Interviewer: How does the starting minibinder sit on its target, a DUF922 domain-containing protein from Allomuricauda?

The target sequence is MLFAVGRVLSQEVVIENDSLLLWQADRPLKWEDFKGVPKPVRSHNAAGTGPFIKYVYSTLEGRPPEFTFFTYFDKCRSWTITNSSEVLEHEQLHFDIAELYTRKIRKRFDSLVFEHITDKDIYFQEKQKIDDEYQECQNNYDYEVLANYPKFLEWRKRIDKELEELNEYEYVPEE

The starting design is MATLEEMIEFVKKHKKNPNLEIIYTSVGPGEPPAKVVVVLNGEVLLSGELSAEEFAEVDRAAR

Folding the sequences together gives this model.
Amino acid sequence: MLFAVGRVLSQEVVIENDSLLLWQADRPLKWEDFKGVPKPVRSHNAAGTGPFIKYVYSTLEGRPPEFTFFTYFDKCRSWTITNSSEVLEHEQLHFDIAELYTRKIRKRFDSLVFEHITDKDIYFQEKQKIDDEYQECQNNYDYEVLANYPKFLEWRKRIDKELEELNEYEYVPEE
Amino acid sequence: MATLEEMIEFVKKHKKNPNLEIIYTSVGPGEPPAKVVVVLNGEVLLSGELSAEEFAEVDRAAR
Repeated sequence: MLFAVGRVLSQEVVIENDSLLLWQADRPLKWEDFKGVPKPVRSHNAAGTGPFIKYVYSTLEGRPPEFTFFTYFDKCRSWTITNSSEVLEHEQLHFDIAELYTRKIRKRFDSLVFEHITDKDIYFQEKQKIDDEYQECQNNYDYEVLANYPKFLEWRKRIDKELEELNEYEYVPEE
Repeated sequence: MATLEEMIEFVKKHKKNPNLEIIYTSVGPGEPPAKVVVVLNGEVLLSGELSAEEFAEVDRAAR
């Protein structure tokens, strides 16, 4: 019964193409990944990053819904006017924060499945709470780190620690 | 490729079947419409490209 969603996943999962890059622990961003047109609004940023969380959702009557989450970097919505390595580090952390919150969603959903919650609205409500926390985190990161490299290092260290704590919730594509 | 109405009709007809599976792939900004796949007894019978709002109609029809 579970093999149909596995076939869909094998067809829908993109590790990397011209438009998308899956978050991978051993694949840091490169400036070549930023293919978008620079956005002049709020004009002082030297780069912008477009991470997003994608999912495949499968539902069967009377069973907990199944979700598989992916953290993607959108190359076409990400842009740069610089080749600064410090700016690239800043953008890398945006992508890593997206992965962190994806891991938080995976963890929460695993607990709902363990509790045998079959009401899919509960899953979407819980996802919404974590999505709101994610947006707040990304906003706080940009606000606190603006031109403040010591603050960036504090954020980098904190996010690395949180990712390690949730290491078991990393999605690893099959070879 | 199935239309929204074909999917709704099929899902309504089979909504109490424990082997009816509805698979939805979410979309990111600027991506084409989401892909919806309807599986019955392990076999893919319908697939289509739907907006998130259209998928919500299919999901409601299965309830």

Designer: All structures and binding outcomes here are computed, not measured. The binder's first strand pairs with a target strand, with backbone hydrogen bonds from binder I22, Y24 and S26 to target T59, Y57 and Y55. Binder I23 rests against the target helix bearing A4, V5 and V8, and the binder's second helix reaches target Y57 and K120.

Interviewer: Do the binder swaps S26D, K35P and V39L make it stickier?

Designer: No, it is predicted to be far less sticky, with no reliable placement. In the parent sequence, S26 hydrogen-bonds to target Y55, K35 grazes target E12 and V39 meets target A4. Proline lacks a backbone NH and may disrupt the binder's second strand, though any of the swaps could be responsible.

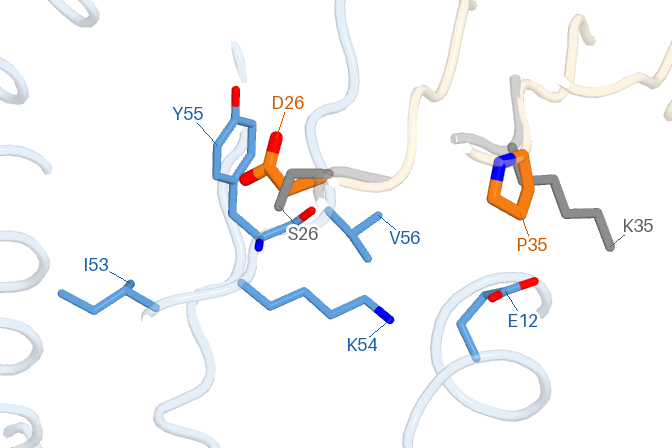
S26D and K35P overlaid on the parent pose near target E12 and Y55, with old side chains gray, new ones orange and target residues blue. Throughout, dashed lines are the polar contacts of just the one model drawn; only those that persist from model to model count as bonds in the text.

Interviewer: P18M, L20F and Y24Q: good idea or bad idea for binding?

Designer: Bad idea; predicted binding drops sharply and the pose becomes uncertain. Binder P18 and L20 only skim the target, whereas Y24 lies against target Y55 and Y57. Glutamine gives up that aromatic surface, a plausible cost.

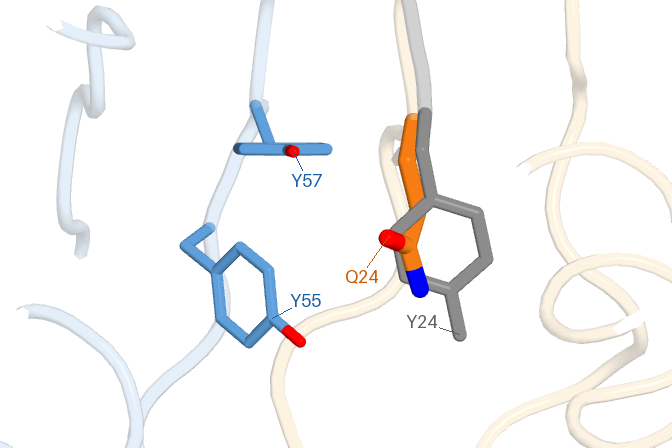
Y24Q overlaid on the parent pose beside target Y55 and Y57.

Interviewer: What do N19R, Y24E, T25D and F55Y do to binding?

Designer: They greatly weaken predicted binding, leaving no dependable pose. Binder N19 normally contacts target M1, T25 meets target V56, and Y24 and F55 both touch target Y57. Putting neighbouring acids into the pairing strand may bury charge against largely nonpolar surfaces.

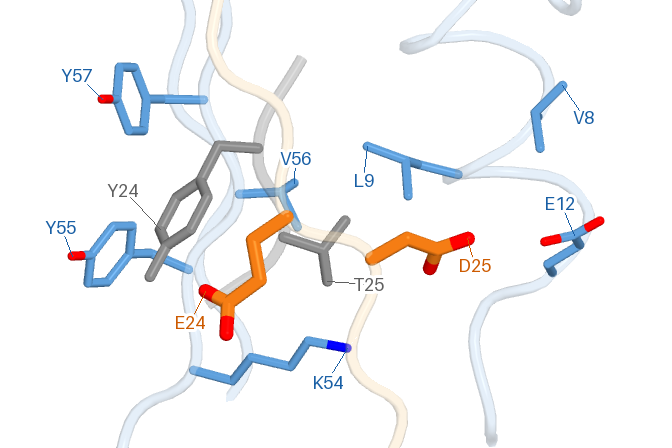
T25D and Y24E near target Y55, V56 and Y57.

Interviewer: Does a design with S26P, K35R and D59R bind less or more avidly than the parent sequence?

Designer: Much less avidly, by prediction, and its position is unresolved. Proline at binder 26 cannot donate a backbone hydrogen bond to target Y55, and D59R replaces a salt-bridge partner of target K120 with a like charge. Either could outweigh the conservative K35R.

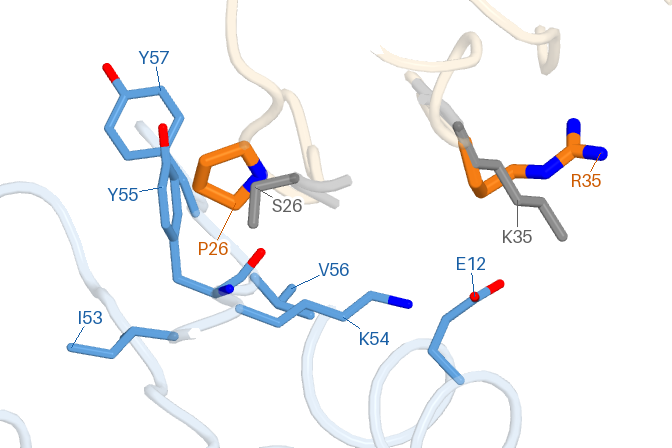
S26P and K35R overlaid on the parent pose near target E12 and Y55.

Interviewer: Do E21G and V44T make the binder stickier?

Designer: No, far less sticky in the modelling, with no trustworthy pose. Binder E21 hydrogen-bonds to target S58 and leans on L60; glycine loses that side chain and may loosen the strand. Binder V44 has no stable target contact, so its swap could matter through the fold.

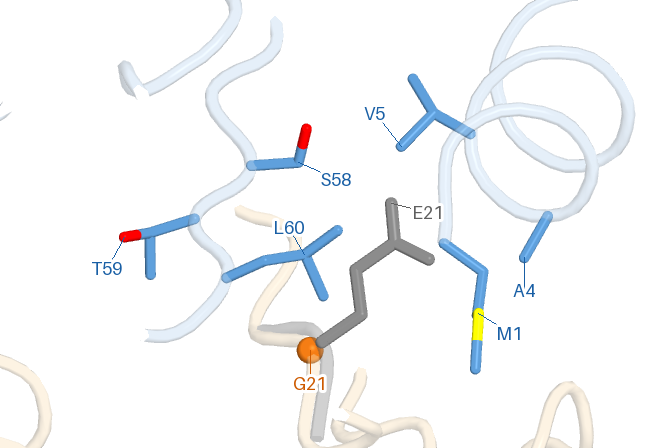
E21G near target S58 and L60.

Interviewer: E21Q, Y24F, K35P and D59E: good idea or bad?

Designer: Bad idea; predicted binding drops. Binder Q21 keeps the hydrogen bond to target S58, and F24 holds target Y57 but lets go of Y55. E59 loses the salt bridge to target K120, and P35 sits clear of the target. Binder I23 also loses target V5, and V39 loses A4, so the cost may be spread across the interface.

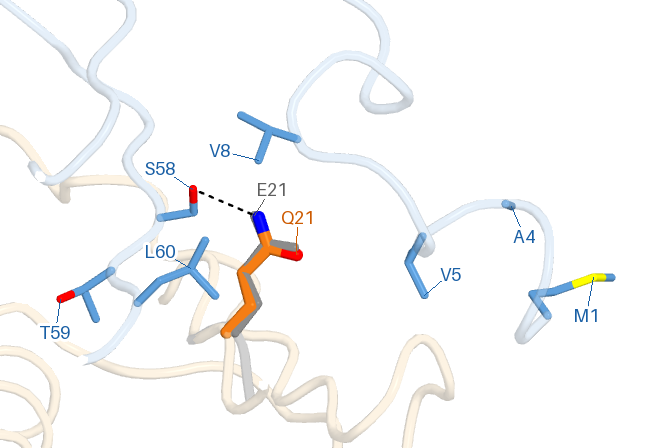
E21Q near target S58 and L60.

Interviewer: What do K15E, Y24M, P29A and E31K do to binding?

Designer: They are expected to weaken it severely, and no clear pose emerges. Binder K15 has no lasting target contact, but M24 removes a ring, A29 offers less surface to target F52 and R77, and K31 reverses the charge paired with target K54. Their effects can't be separated.

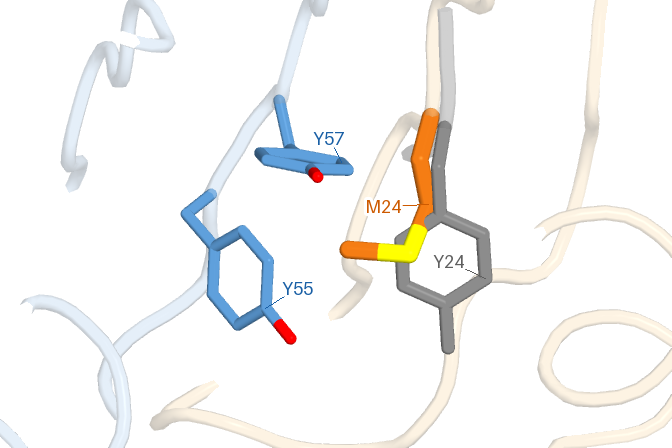
Y24M overlaid on the parent pose beside target Y55 and Y57.

Interviewer: With I22V and V39Y, does the design bind less or more avidly?

Designer: Far less avidly, the prediction says, without a settled placement. Binder I22 bonds to target T59 through its backbone, which valine could also do. Tyrosine at binder 39 may be too bulky against target A4.

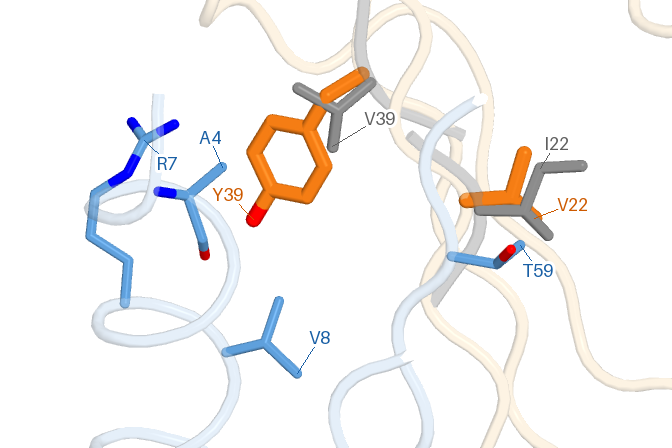
I22V and V39Y overlaid on the parent pose near target A4, V8 and T59.

Interviewer: Do E21D and P29S make it stickier?

Designer: No, it is computed to be much less sticky, and the pose is doubtful. Aspartate keeps the charge at binder 21 but may be too short to reach target S58. Serine replaces the proline ring that rests on target F52 and R77.

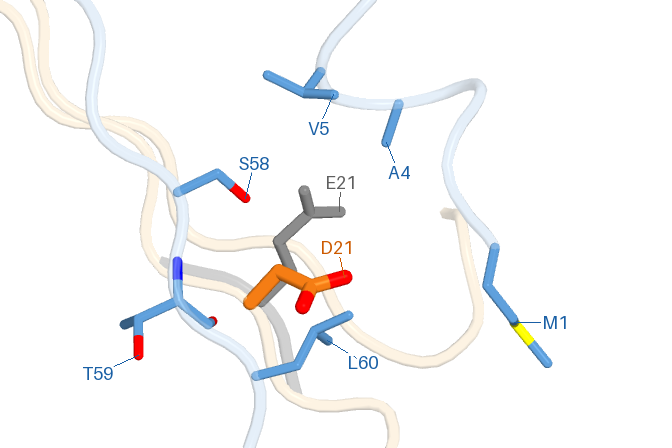
E21D overlaid on the parent pose near target S58 and L60.

Interviewer: N17D and A56E: good idea or bad?

Designer: Good idea; predicted affinity rises greatly, and this becomes the parent sequence. Binder A56 made no steady contact, but E56 hydrogen-bonds to target Y57 and forms a salt bridge with K120. D17, like N17, only brushes target E61. Binder E21 gains a hydrogen bond to the backbone of target A4, while E31 loses its bridge to target K54. The new acid at 56 is the likelier contributor, though it isn't tested alone.

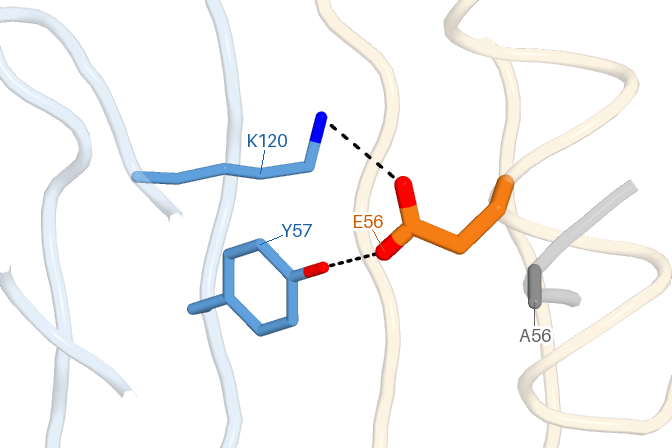
A56E beside target Y57 and K120.

Interviewer: What do E21R, F55L, D59R and R63S do to binding?

Designer: They weaken predicted binding drastically, leaving the placement uncertain. Binder E21 now nestles among target F3, A4, S58 and L60, accepting backbone hydrogen bonds that arginine's side chain cannot. The other swaps remove the binder's ring against target Y57 and its salt bridges to target K120 and E61.

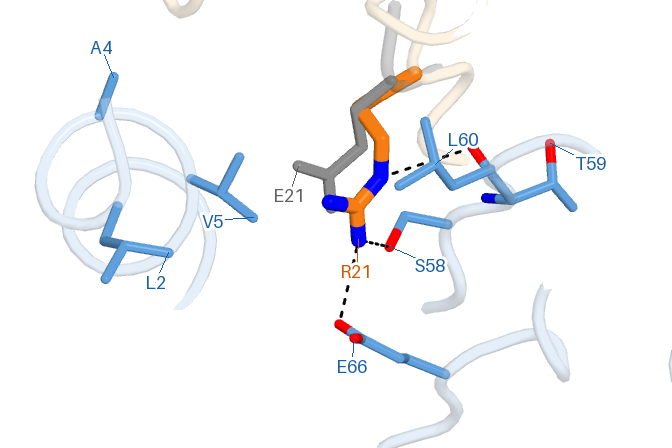
E21R near target A4, V5, S58 and L60.

Interviewer: Does Y24W with E43K bind less or more avidly than the parent sequence?

Designer: Much less avidly in the prediction, with no credible pose. Tryptophan enlarges the binder ring facing target Y55 and Y57. Binder E43 lies just within reach of target R7, so lysine there might be repelled.

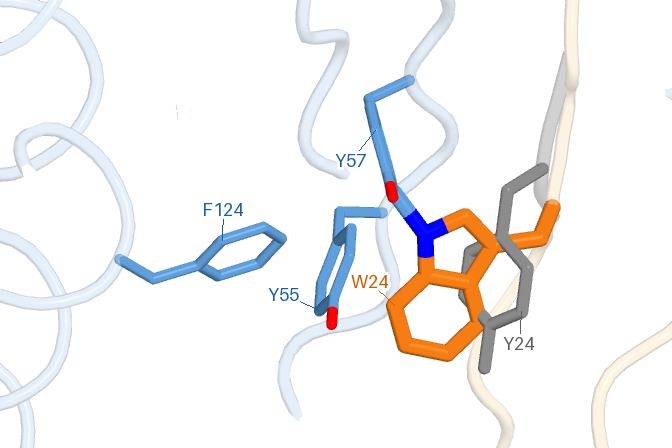
Y24W near target Y55, Y57 and F124.

Interviewer: Does Y24W with V39I make it stickier?

Designer: No, far less sticky as modelled, and again without a firm placement. Both swaps add bulk, at target Y57 and A4 respectively, but the parent contacts don't explain so large a loss.

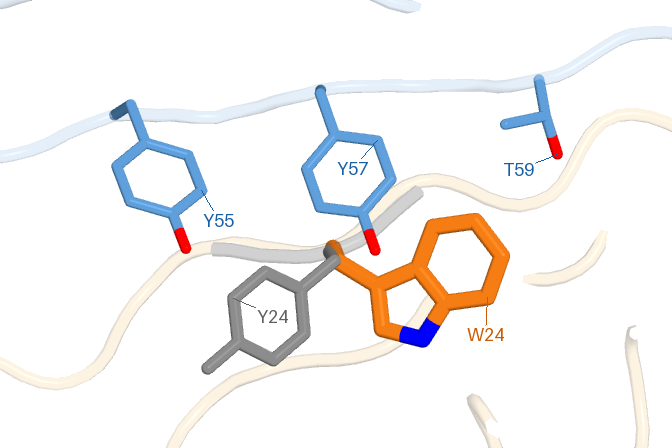
Y24W near target Y55, Y57 and T59.

Interviewer: Y24W with G48A: good idea or bad?

Designer: Bad idea; computed binding drops. Binder W24 keeps the backbone pairing and ring contact with target Y57 but loses Y55, while A48 stays off the target. Binder F55 and E56 both lose their hold on target Y57, perhaps displaced by the larger ring.

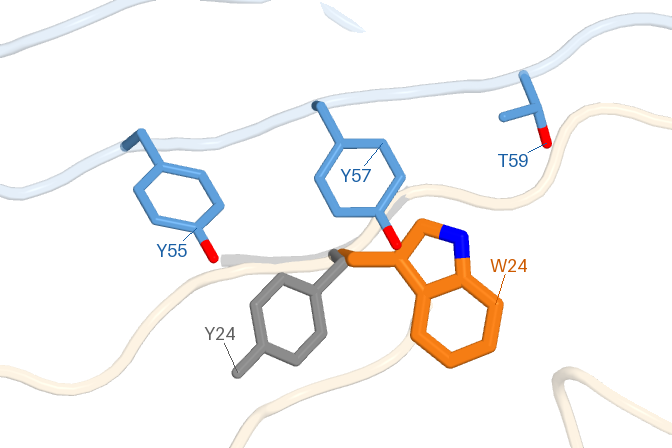
Y24W alongside target Y55, Y57 and T59.

Interviewer: What do Y24W, P32E and P33T do to binding?

Designer: They strengthen predicted binding, and all carry forward into the parent sequence. Binder W24 again holds target Y57 without Y55. R63 gains a salt bridge to target D121, while E56 loses its links to target Y57 and K120. Neither loop position contacts the target steadily, before or after. Removing the prolines may help the binder accommodate tryptophan, but the contacts don't account for the gain.

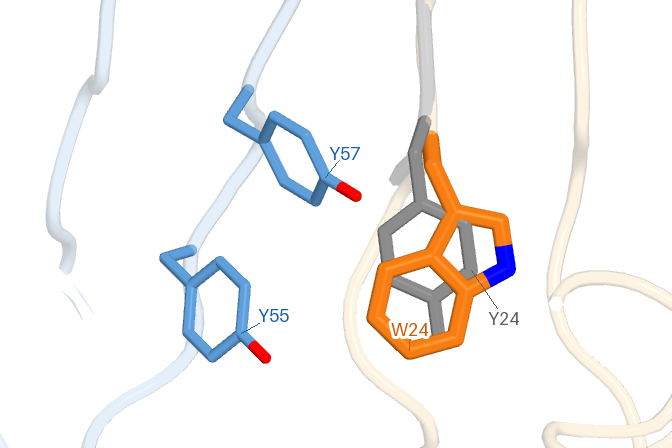
Y24W beside target Y55 and Y57.

Interviewer: With P18L, I23Y and P29Y, does the design bind less or more avidly?

Designer: Far less avidly, as predicted, with no convincing pose. Binder P18 is peripheral, but I23 fits against target V5, V8 and S58, where tyrosine may crowd the helix and strand. Y29 likewise adds bulk at target F52 and R77.

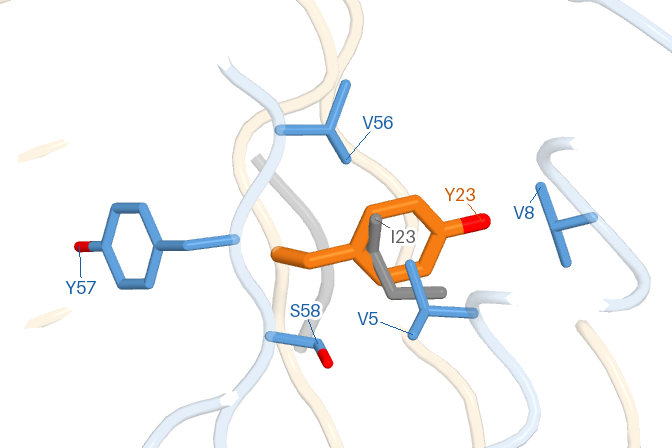
I23Y overlaid on the parent pose among target V5, V8 and S58.

Interviewer: Do K13E, V39I, G48A and F55Q make it stickier?

Designer: Yes, it is predicted to be stickier, and this becomes the parent sequence. Binder positions 13, 48 and 55 have no stable target contact before or after, and I39 touches target A4 more lightly than valine does. Elsewhere, binder W24 gains a hydrogen bond to target T59, S26 gains a backbone bond to target K54, and E31 recovers its salt bridge with K54. The benefit seems indirect, and no single swap can claim it.

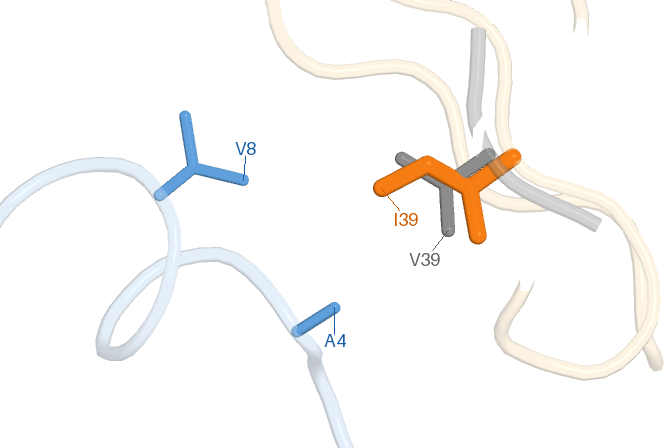
V39I near target A4 and V8.

Interviewer: P18D, W24I, K35E and I39A: good idea or bad?

Designer: Bad idea; predicted binding falls steeply and the pose shifts. Binder I24 still pairs with target Y57 but cannot hydrogen-bond through its side chain to T59. K35 has a salt bridge to target E12 in the parent sequence, which E35 loses, probably through repulsion. A39 no longer reaches target A4, D18 stays marginal, and binder I23 slips off target V8.

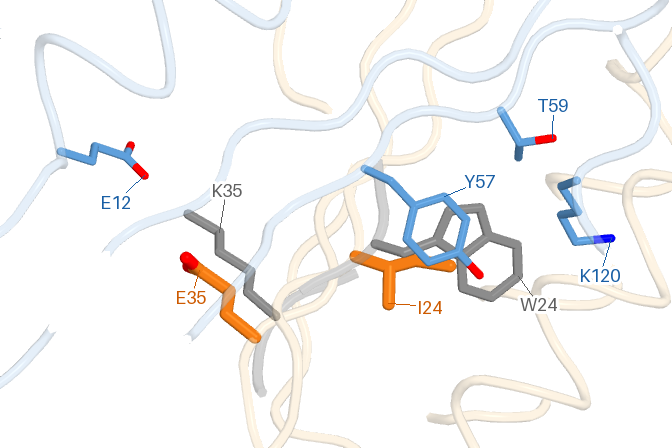
W24I and K35E near target E12, Y57 and T59.

Interviewer: Which design comes out best overall?

Designer: The one carrying K13E, N17D, Y24W, P32E, P33T, V39I, G48A, F55Q and A56E. It is predicted to bind far better than the start, with a confidently modelled interface.

Its sequence is MATLEEMIEFVKEHKKDPNLEIIWTSVGPGEETAKVVVILNGEVLLSAELSAEEQEEVDRAAR

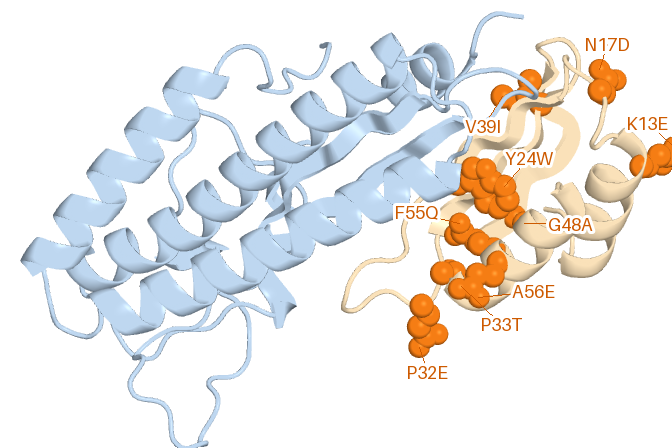
The final complex, with the target pale blue, the binder pale orange and side chains that differ from the start as orange spheres.

Interviewer: What does this target want from a binder?

Designer: The predictions favor a strand whose residues 22, 24 and 26 pair with target T59, Y57 and Y55. Along it, they favor glutamate at binder 21 for target S58 and the A4 backbone, isoleucine at 23 against target V5 and V8, threonine at 25 on V56, and an aromatic at 24 over Y57. Tryptophan there features in gains only once the prolines at binder 32 and 33 are replaced.

Around that strand, they favor binder P29 against target F52 and R77, a modest branched side chain at 39, and complementary charges: binder E31, K35, D59 and R63 with target K54, E12, K120 and D121. Binder E56 accompanies a large predicted gain, although its contacts don't persist.

The predictions disfavor designs that reverse those charges, shorten residue 21, lose the ring at 24, put proline at 26 or 35, or place tyrosine at 23 or 39. Every swap comes in company, so these preferences remain inferences.